Target, a DUF7674 domain-containing protein from Nocardioides: MTTSQDLVRRLVSDFPDLQAMMDEHLADQEGELLPYLFLADVARWAHKALDADPEGVGDVVDWLEDEFVIAEPAEQDLIGLGFVEAIPFPPEGAALLLRLGPALTHVAAELGLLPAAD

Starting nanobody binder, numbered sequentially along its chain: QLQLVESGGGLVQAGGSMRLSCAASRNIDDMRMGWHRQAPGKQRELVAKIFDDEEYYADSVKGRFTISRDNTKNTVYLQMNSLKVEDTAVYYCAALDFLEGQRYWGQGTQVTVSS

Folding the sequences together gives this model.
């Protein structure tokens, strides 16, 4: 199990509501955990669920922010390219983009999803 | 290893159309493909992305640009219509390989829109 796979498994362990998404991912990928693809699915879920469950989505987003801040470069790339880059462009993704913590907001700006930070 | 080669760029008048192609050296079925552009003096920006047949566009190009792919030819396209001078940039094809967690870039193709 890679450190990237470990990050994703810890996410699901901390947020059991994501277990069904993990089960579907593993079924779709013939038992393989692909961390970048799973985080892209988490972004898709966060986008769709934000209006109905802003606190639940916010808790997941904040967990990813906290992990990003302490992560090694490989896991920072995982969260940036897997989760943040998967967020839809504004206006569709604006609400989720505005919910990001400071580090992930900076990542979104560098990816061109938000204006560059001052 | 993945090689991406862009083609189709050039000079076009405002209001015109142009189609960019990005040929990949291997299968791209399980990759997120995208087009980025970098105008003079600006940072590179993502303008369109496609994964799992879902297409997304930056507001500045929405309704004018269309990303598509032909997986049998390992090729991604960007159809650009109603071109504006502001669309002048080097356009880069990009891939994210979800299996390896690897980002790949093409060398870029220049698009110049004259008024």
């Amino acid at each position: 199990m890679t450190t990237s796979q470990d990050l994703v498994r810890r996410l699901v362990s901390d947020f059991p509501d994501l277990q069904a998404m993990m089960d579907e991912h593993l079924a779709d990928q013939e038992g393989e955990l692909l961390p970048y693809l799973f985080l892209a699915d988490v972004a898709r879920w966060a986008h769709k669920a934000l209006d109905a469950d802003p606190e639940g989505v916010g808790d997941v987003v904040d967990w990813l922010e906290d992990e990003f801040v302490i992560a090694e470069p490989a896991e920072q790339d995982l969260i940036g390219l897997g989760f943040v880059e998967a967020i839809p462009f504004p206006p569709e993704g604006a609400a989720l983009l505005l919910r990001l913590g400071p580090a992930l907001t900076h990542v979104a700006a560098e990816l061109g999803l938000l204006p560059a930070a001052d | 290893q993945l090689q991406l080669v862009e083609s189709g760029g050039g000079l076009v008048q405002a209001g015109g159309s142009m189609r960019l192609s990005c040929a990949a050296s291997r299968n791209i079925d399980d990759m997120r493909m995208g087009w980025h552009r970098q105008a003079p003096g600006k940072q590179r920006e993502l303008v369109a992305k496609i994964f799992d047949d879902e297409e997304y566009y930056a507001d500045s190009v929405k309704g004018r640009f269309t990303i598509s792919r032909d997986n049998t030819k390992n090729t991604v396209y960007l159809q650009m219509n109603s071109l504006k001078v502001e669309d002048t940039a080097v356009y880069y094809c990009a891939a994210l390989d979800f299996l390896e967690g690897q980002r790949y870039w093409g060398q870029g193709t220049q698009v110049t829109v004259s008024s």

All structures and effects on binding here are computed predictions, not measurements.

Step 1. What does p.Leu99Arg in the binder's CDR3 do?

Result: The edit is expected to enhance affinity, and this variant becomes the working design. Leu99 packs against target Leu34. Arginine keeps that contact and adds a salt bridge to target Glu32, so a long chain with a charged tip seems to suit this mixed surface. Elsewhere, binder Lys62 gains a hydrogen bond to the backbone of target Pro90.

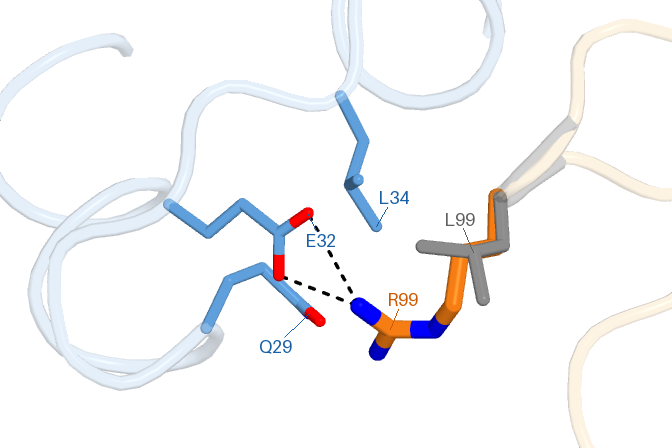
The p.Leu99Arg edit, with the old side chain in gray, the new one in orange, and target Gln29, Glu32 and Leu34 in blue. Each close-up shows one of several predicted models, with close polar atoms joined by dashes; a bond that most other predictions lack is treated as absent in the text.

Step 2. How do p.Arg32Gln in CDR1 and p.Leu96Tyr in CDR3 fare together?

Result: The pair is expected to reduce affinity sharply and is dropped. Binder Arg32 forms a salt bridge with target Glu85 and a hydrogen bond to the backbone of target Leu81, whereas glutamine only hydrogen-bonds to Glu85. Binder Tyr96 now bonds to that backbone but lacks leucine's contact with target Tyr36. Either edit could be responsible.

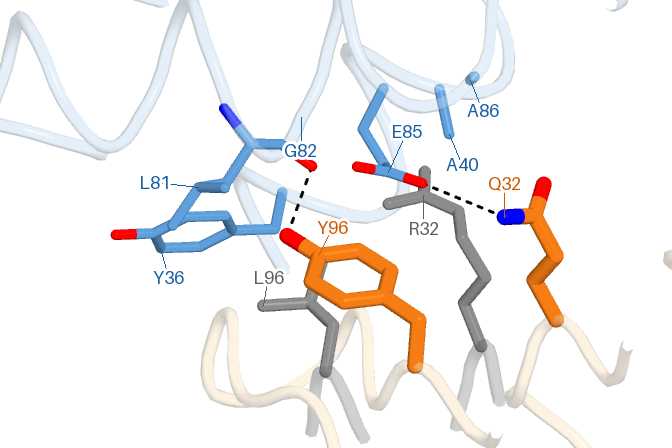
The p.Arg32Gln and p.Leu96Tyr edits near target Tyr36, Leu81 and Glu85.

Step 3. What happens with p.Tyr56Ile in CDR2 plus p.Arg99Trp?

Result: This combination is expected to reduce affinity greatly, so the working design stands. Binder Tyr56 lies against target Pro88 and Phe89, and binder Arg99 pairs with target Glu32. Tryptophan cannot supply that charge, but the variant is not placed reliably enough to read its contacts.

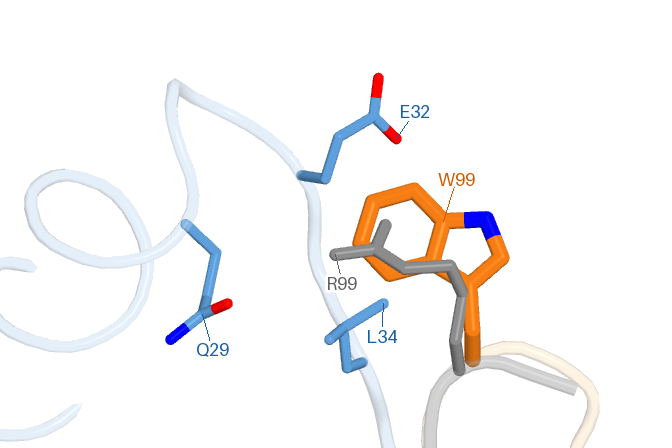
The p.Arg99Trp edit with target Gln29, Glu32 and Leu34.

Step 4. What is the effect of p.Arg103Tyr in CDR3?

Result: A large reduction in affinity is expected, and the binder keeps Arg103. Tyrosine still packs on target Leu81, but the salt bridge to target Glu85 gives way to packing and a hydrogen bond. Binder Arg32 also loses contact with target Ala86, and binder Lys62 its bond to target Pro90. Glu85 appears to prefer a charged partner here.

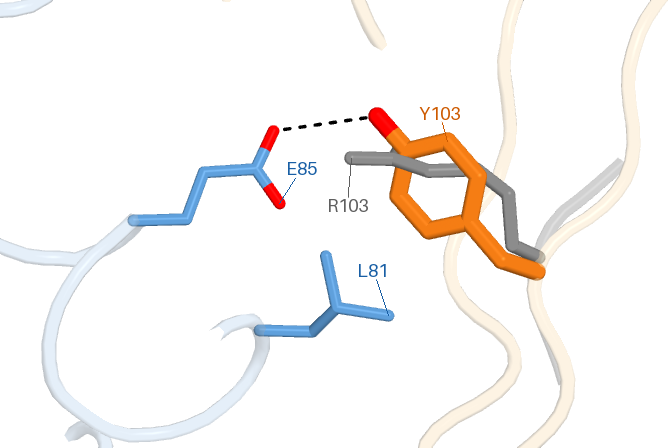
The p.Arg103Tyr edit beside target Leu81 and Glu85.

Step 5. What follows from p.Asp52Glu in CDR2 together with p.Gly101Ala in CDR3?

Result: Together they are expected to enhance affinity, and both join the working design. Binder Asp52 only grazes target Arg44, while glutamate, one methylene longer, forms a salt bridge with it. Alanine's methyl group packs on target Tyr36, which glycine scarcely reaches. Binder Arg99 also gains a hydrogen bond to target Gln29. Each edit plausibly closes a small gap, but this step cannot divide the credit.

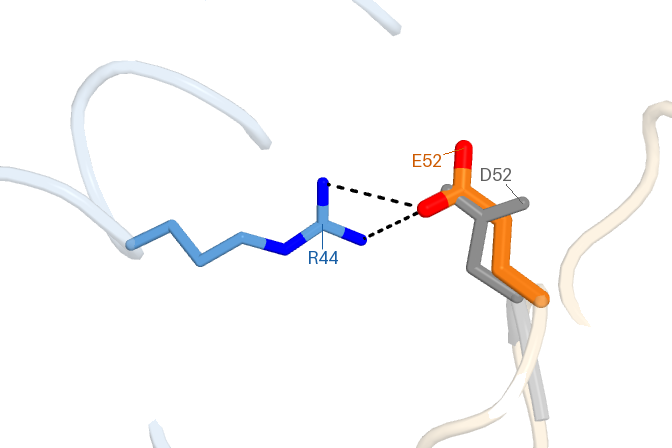
The p.Asp52Glu edit beside target Arg44.

Step 6. How does p.Glu52Trp fare?

Result: It is expected to reduce affinity substantially and is discarded. Tryptophan trades the salt bridge with target Arg44 for packing on target Leu37, and binder Phe98 loses contact with target Ala40. The new hydrophobic contact apparently does not make up for these losses.

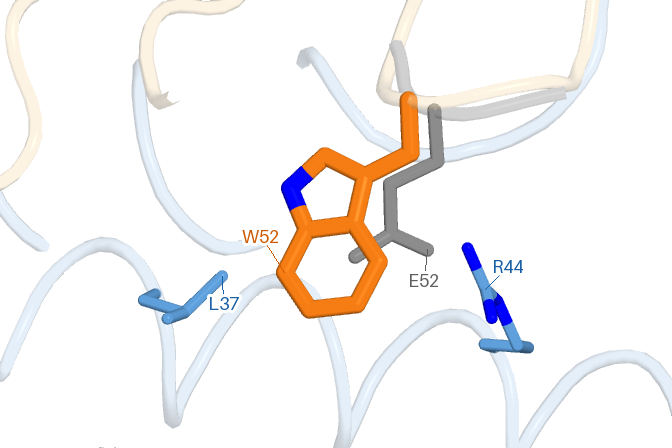
The p.Glu52Trp edit with target Leu37 and Arg44.

Step 7. What do p.Arg32Tyr and p.Leu96Ile do as a pair?

Result: Affinity is expected to be much reduced, and neither edit is kept. They remove the arginine that pairs with target Glu85 and reshape the side chain resting on target Tyr36 and Leu81. The modelled complex is too uncertain to show what replaces those contacts.

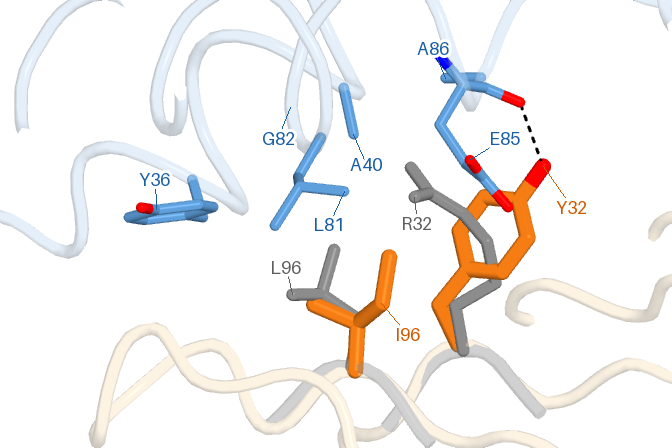
The p.Arg32Tyr and p.Leu96Ile edits near target Tyr36, Leu81 and Glu85.

Step 8. What happens with p.Glu52Ser?

Result: Serine is expected to reduce affinity, so the binder retains Glu52. The salt bridge to target Arg44 disappears, and the short, neutral side chain finds no lasting partner. With no added bulk to blame, this suggests that the salt bridge itself is useful.

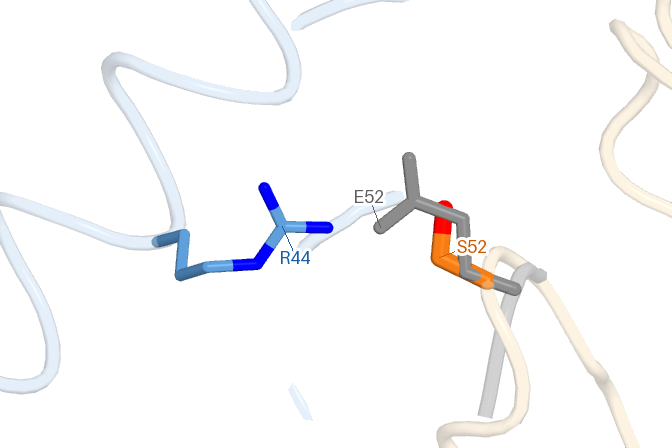
The p.Glu52Ser edit beside target Arg44.

Step 9. What does p.Glu54Tyr in CDR2 do?

Result: The edit is expected to reduce affinity sharply and is set aside. Binder Glu54 forms a salt bridge with target Arg44, which tyrosine merely brushes. The bridge from binder Glu52 vanishes too. The two glutamates may work together to hold the flexible arginine in place, so that one edit costs both interactions.

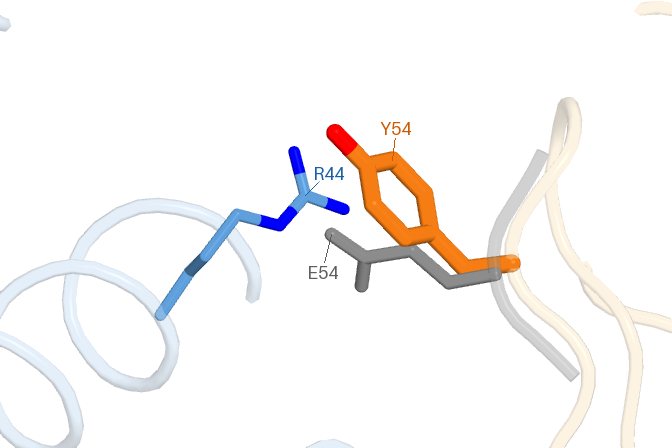
The p.Glu54Tyr edit beside target Arg44.

Step 10. How do p.Glu52Asp and p.Tyr56Val fare together?

Result: They are expected to reduce affinity greatly, leaving the working design unchanged. The shorter aspartate loses the bridge to target Arg44, and valine touches target Phe89 but no longer Pro88. Other contacts go as well: binder Lys49 with target Phe89, binder Lys62 with target Pro90, and binder Phe98 with target Ala40. This step alone cannot separate the two edits.

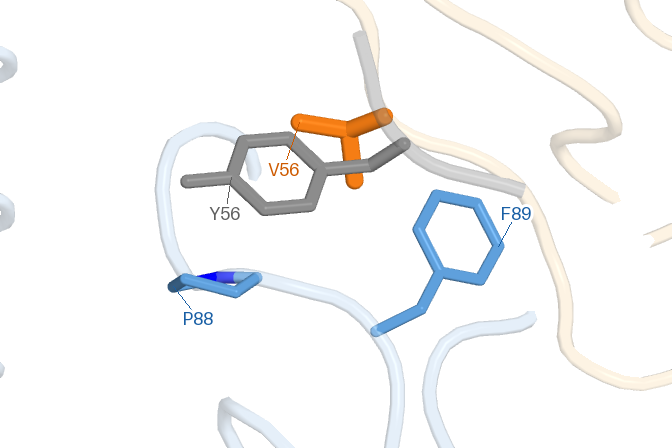
The p.Tyr56Val edit with target Pro88 and Phe89.

Step 11. What is the effect of p.Arg32His?

Result: A steep reduction in affinity is expected, and the binder keeps Arg32. Histidine still packs on target Glu85 but loses the salt bridge, the hydrogen bond to the backbone of target Leu81 and the contact with target Ala86. Binder Arg103 also stops packing on Leu81. Shorter and mostly uncharged, histidine probably cannot span this acid and the nearby backbone as arginine does.

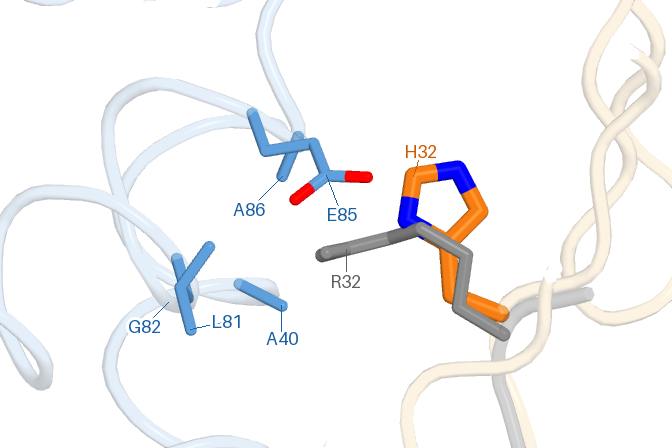
The p.Arg32His edit near target Leu81, Glu85 and Ala86.

Step 12. What follows from p.Glu52Ile combined with the CDR3 edit p.Phe98Leu?

Result: The pair is expected to reduce affinity considerably and is dropped. Isoleucine has no charge to offer target Arg44, and leucine lacks the ring that sits against target Tyr36, Leu37 and Ala40. No dependable binding arrangement emerges, so the cause stays open.

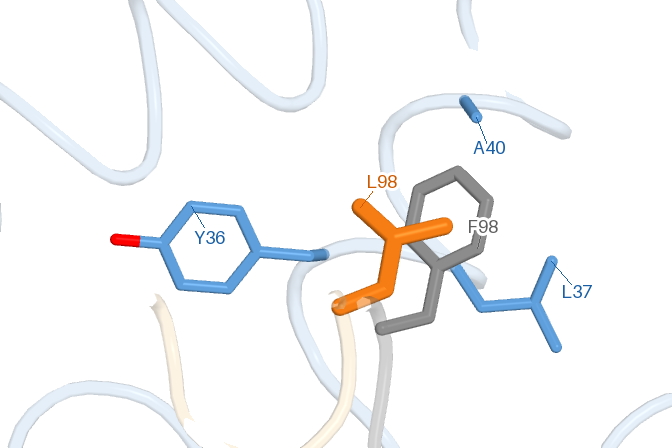
The p.Phe98Leu edit with target Tyr36, Leu37 and Ala40.

Step 13. How does p.Phe98Val fare?

Result: This single edit is expected to reduce affinity sharply, so the binder retains Phe98. The variant's position on the target is uncertain and its contacts cannot be read. A reasonable inference is that valine is too small to cover the hydrophobic patch of target Tyr36, Leu37 and Ala40.

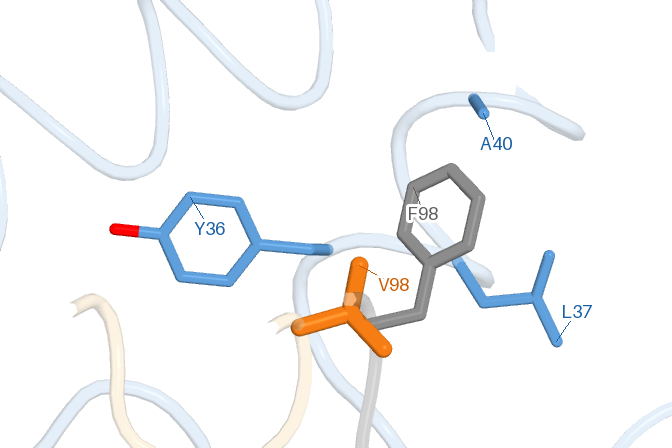
The p.Phe98Val edit with target Tyr36, Leu37 and Ala40.

Step 14. What does p.Tyr56Val do alone?

Result: Even alone, it is expected to reduce affinity greatly and is not kept. As in step 10, valine touches target Phe89 but misses Pro88, binder Lys62 loses its bond to target Pro90, and binder Phe98 leaves target Ala40. The cost may come from engaging less of this target loop.

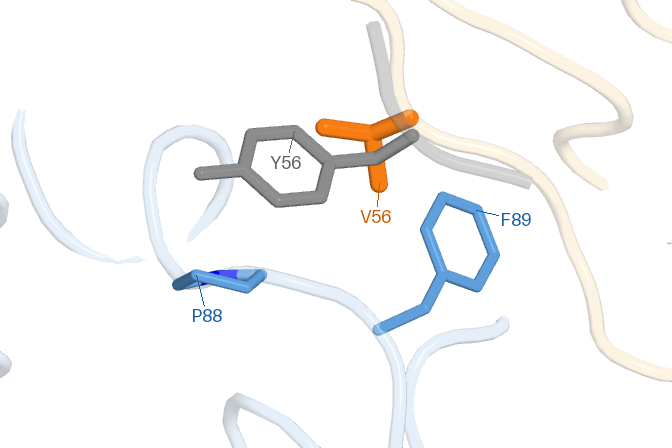
The p.Tyr56Val edit beside target Pro88 and Phe89.

Step 15. What happens with p.Lys49Glu in CDR2?

Result: Reversing this charge is expected to reduce affinity severely, and the working design stands. Binder Lys49 hydrogen-bonds to the backbone of target Glu85 and Ile87 and packs on target Phe89. Glutamate cannot donate hydrogen bonds to backbone carbonyls and may be repelled by Glu85, though there is no trustworthy modelled complex to confirm this.

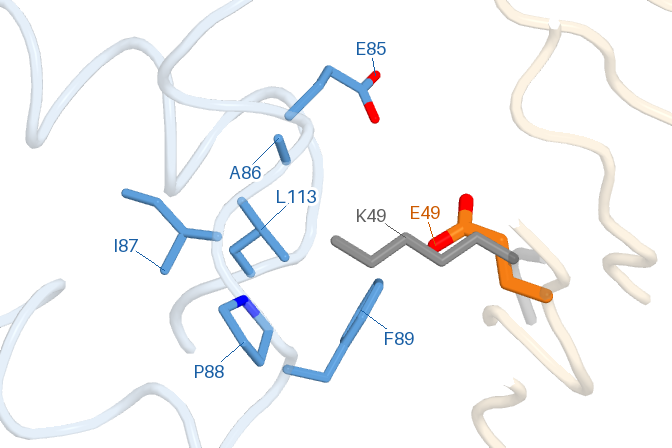
The p.Lys49Glu edit near target Glu85, Ile87 and Phe89.

Step 16. What is the effect of p.Tyr56Asp?

Result: Aspartate is expected to enhance affinity and enters the working design. Like tyrosine, it packs on both target Pro88 and Phe89, and it adds a hydrogen bond to the Phe89 backbone. Binder Leu46, in the framework, also gains a backbone-to-backbone hydrogen bond with target Leu111. Set beside valine, this suggests that contact with both loop residues and a well-placed polar group matter more than size or an aromatic ring.

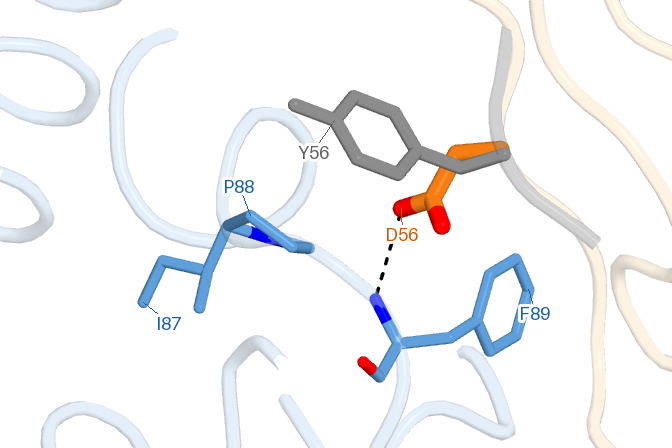
The p.Tyr56Asp edit with target Ile87, Pro88 and Phe89.

The best design overall carries p.Asp52Glu, p.Tyr56Asp, p.Leu99Arg and p.Gly101Ala, which together are expected to enhance affinity greatly over the starting nanobody.

Its sequence: QLQLVESGGGLVQAGGSMRLSCAASRNIDDMRMGWHRQAPGKQRELVAKIFEDEEDYADSVKGRFTISRDNTKNTVYLQMNSLKVEDTAVYYCAALDFREAQRYWGQGTQVTVSS

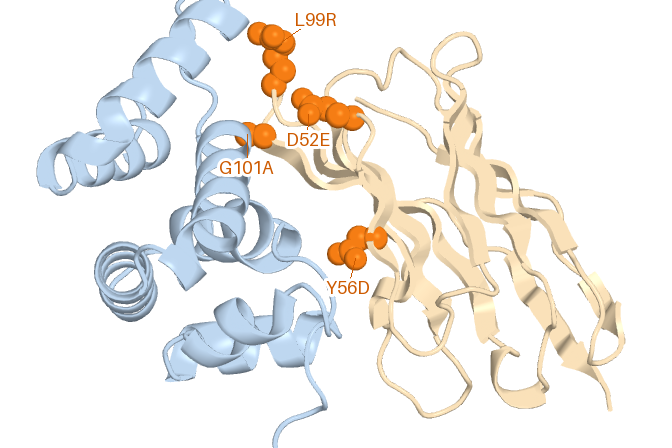
The whole final complex, with the target in pale blue, the binder in pale orange, and side chains that differ from the start as orange spheres.

Against this target, the predictions favor matched charges around a hydrophobic patch. Binder positions 32 and 103 do best with arginines facing target Glu85, and position 99 with an arginine that reaches target Glu32 while still packing on target Leu34. Target Arg44 is best met by glutamates at binder positions 52 and 54. The patch of target Tyr36, Leu37 and Ala40 suits the aromatic ring of binder Phe98. Binder Leu96 and Ala101 add packing on target Tyr36, although neither position is tested alone.

Along the target stretch from Glu85 to Phe89, the predictions favor side chains that both pack and hydrogen-bond to the backbone: lysine at binder position 49 and aspartate at 56. They argue against reversing the charge at binder position 49, placing valine at 56 or 98, and trading the salt bridges at 32, 52, 54 or 103 for neutral side chains, even ones that still touch the target.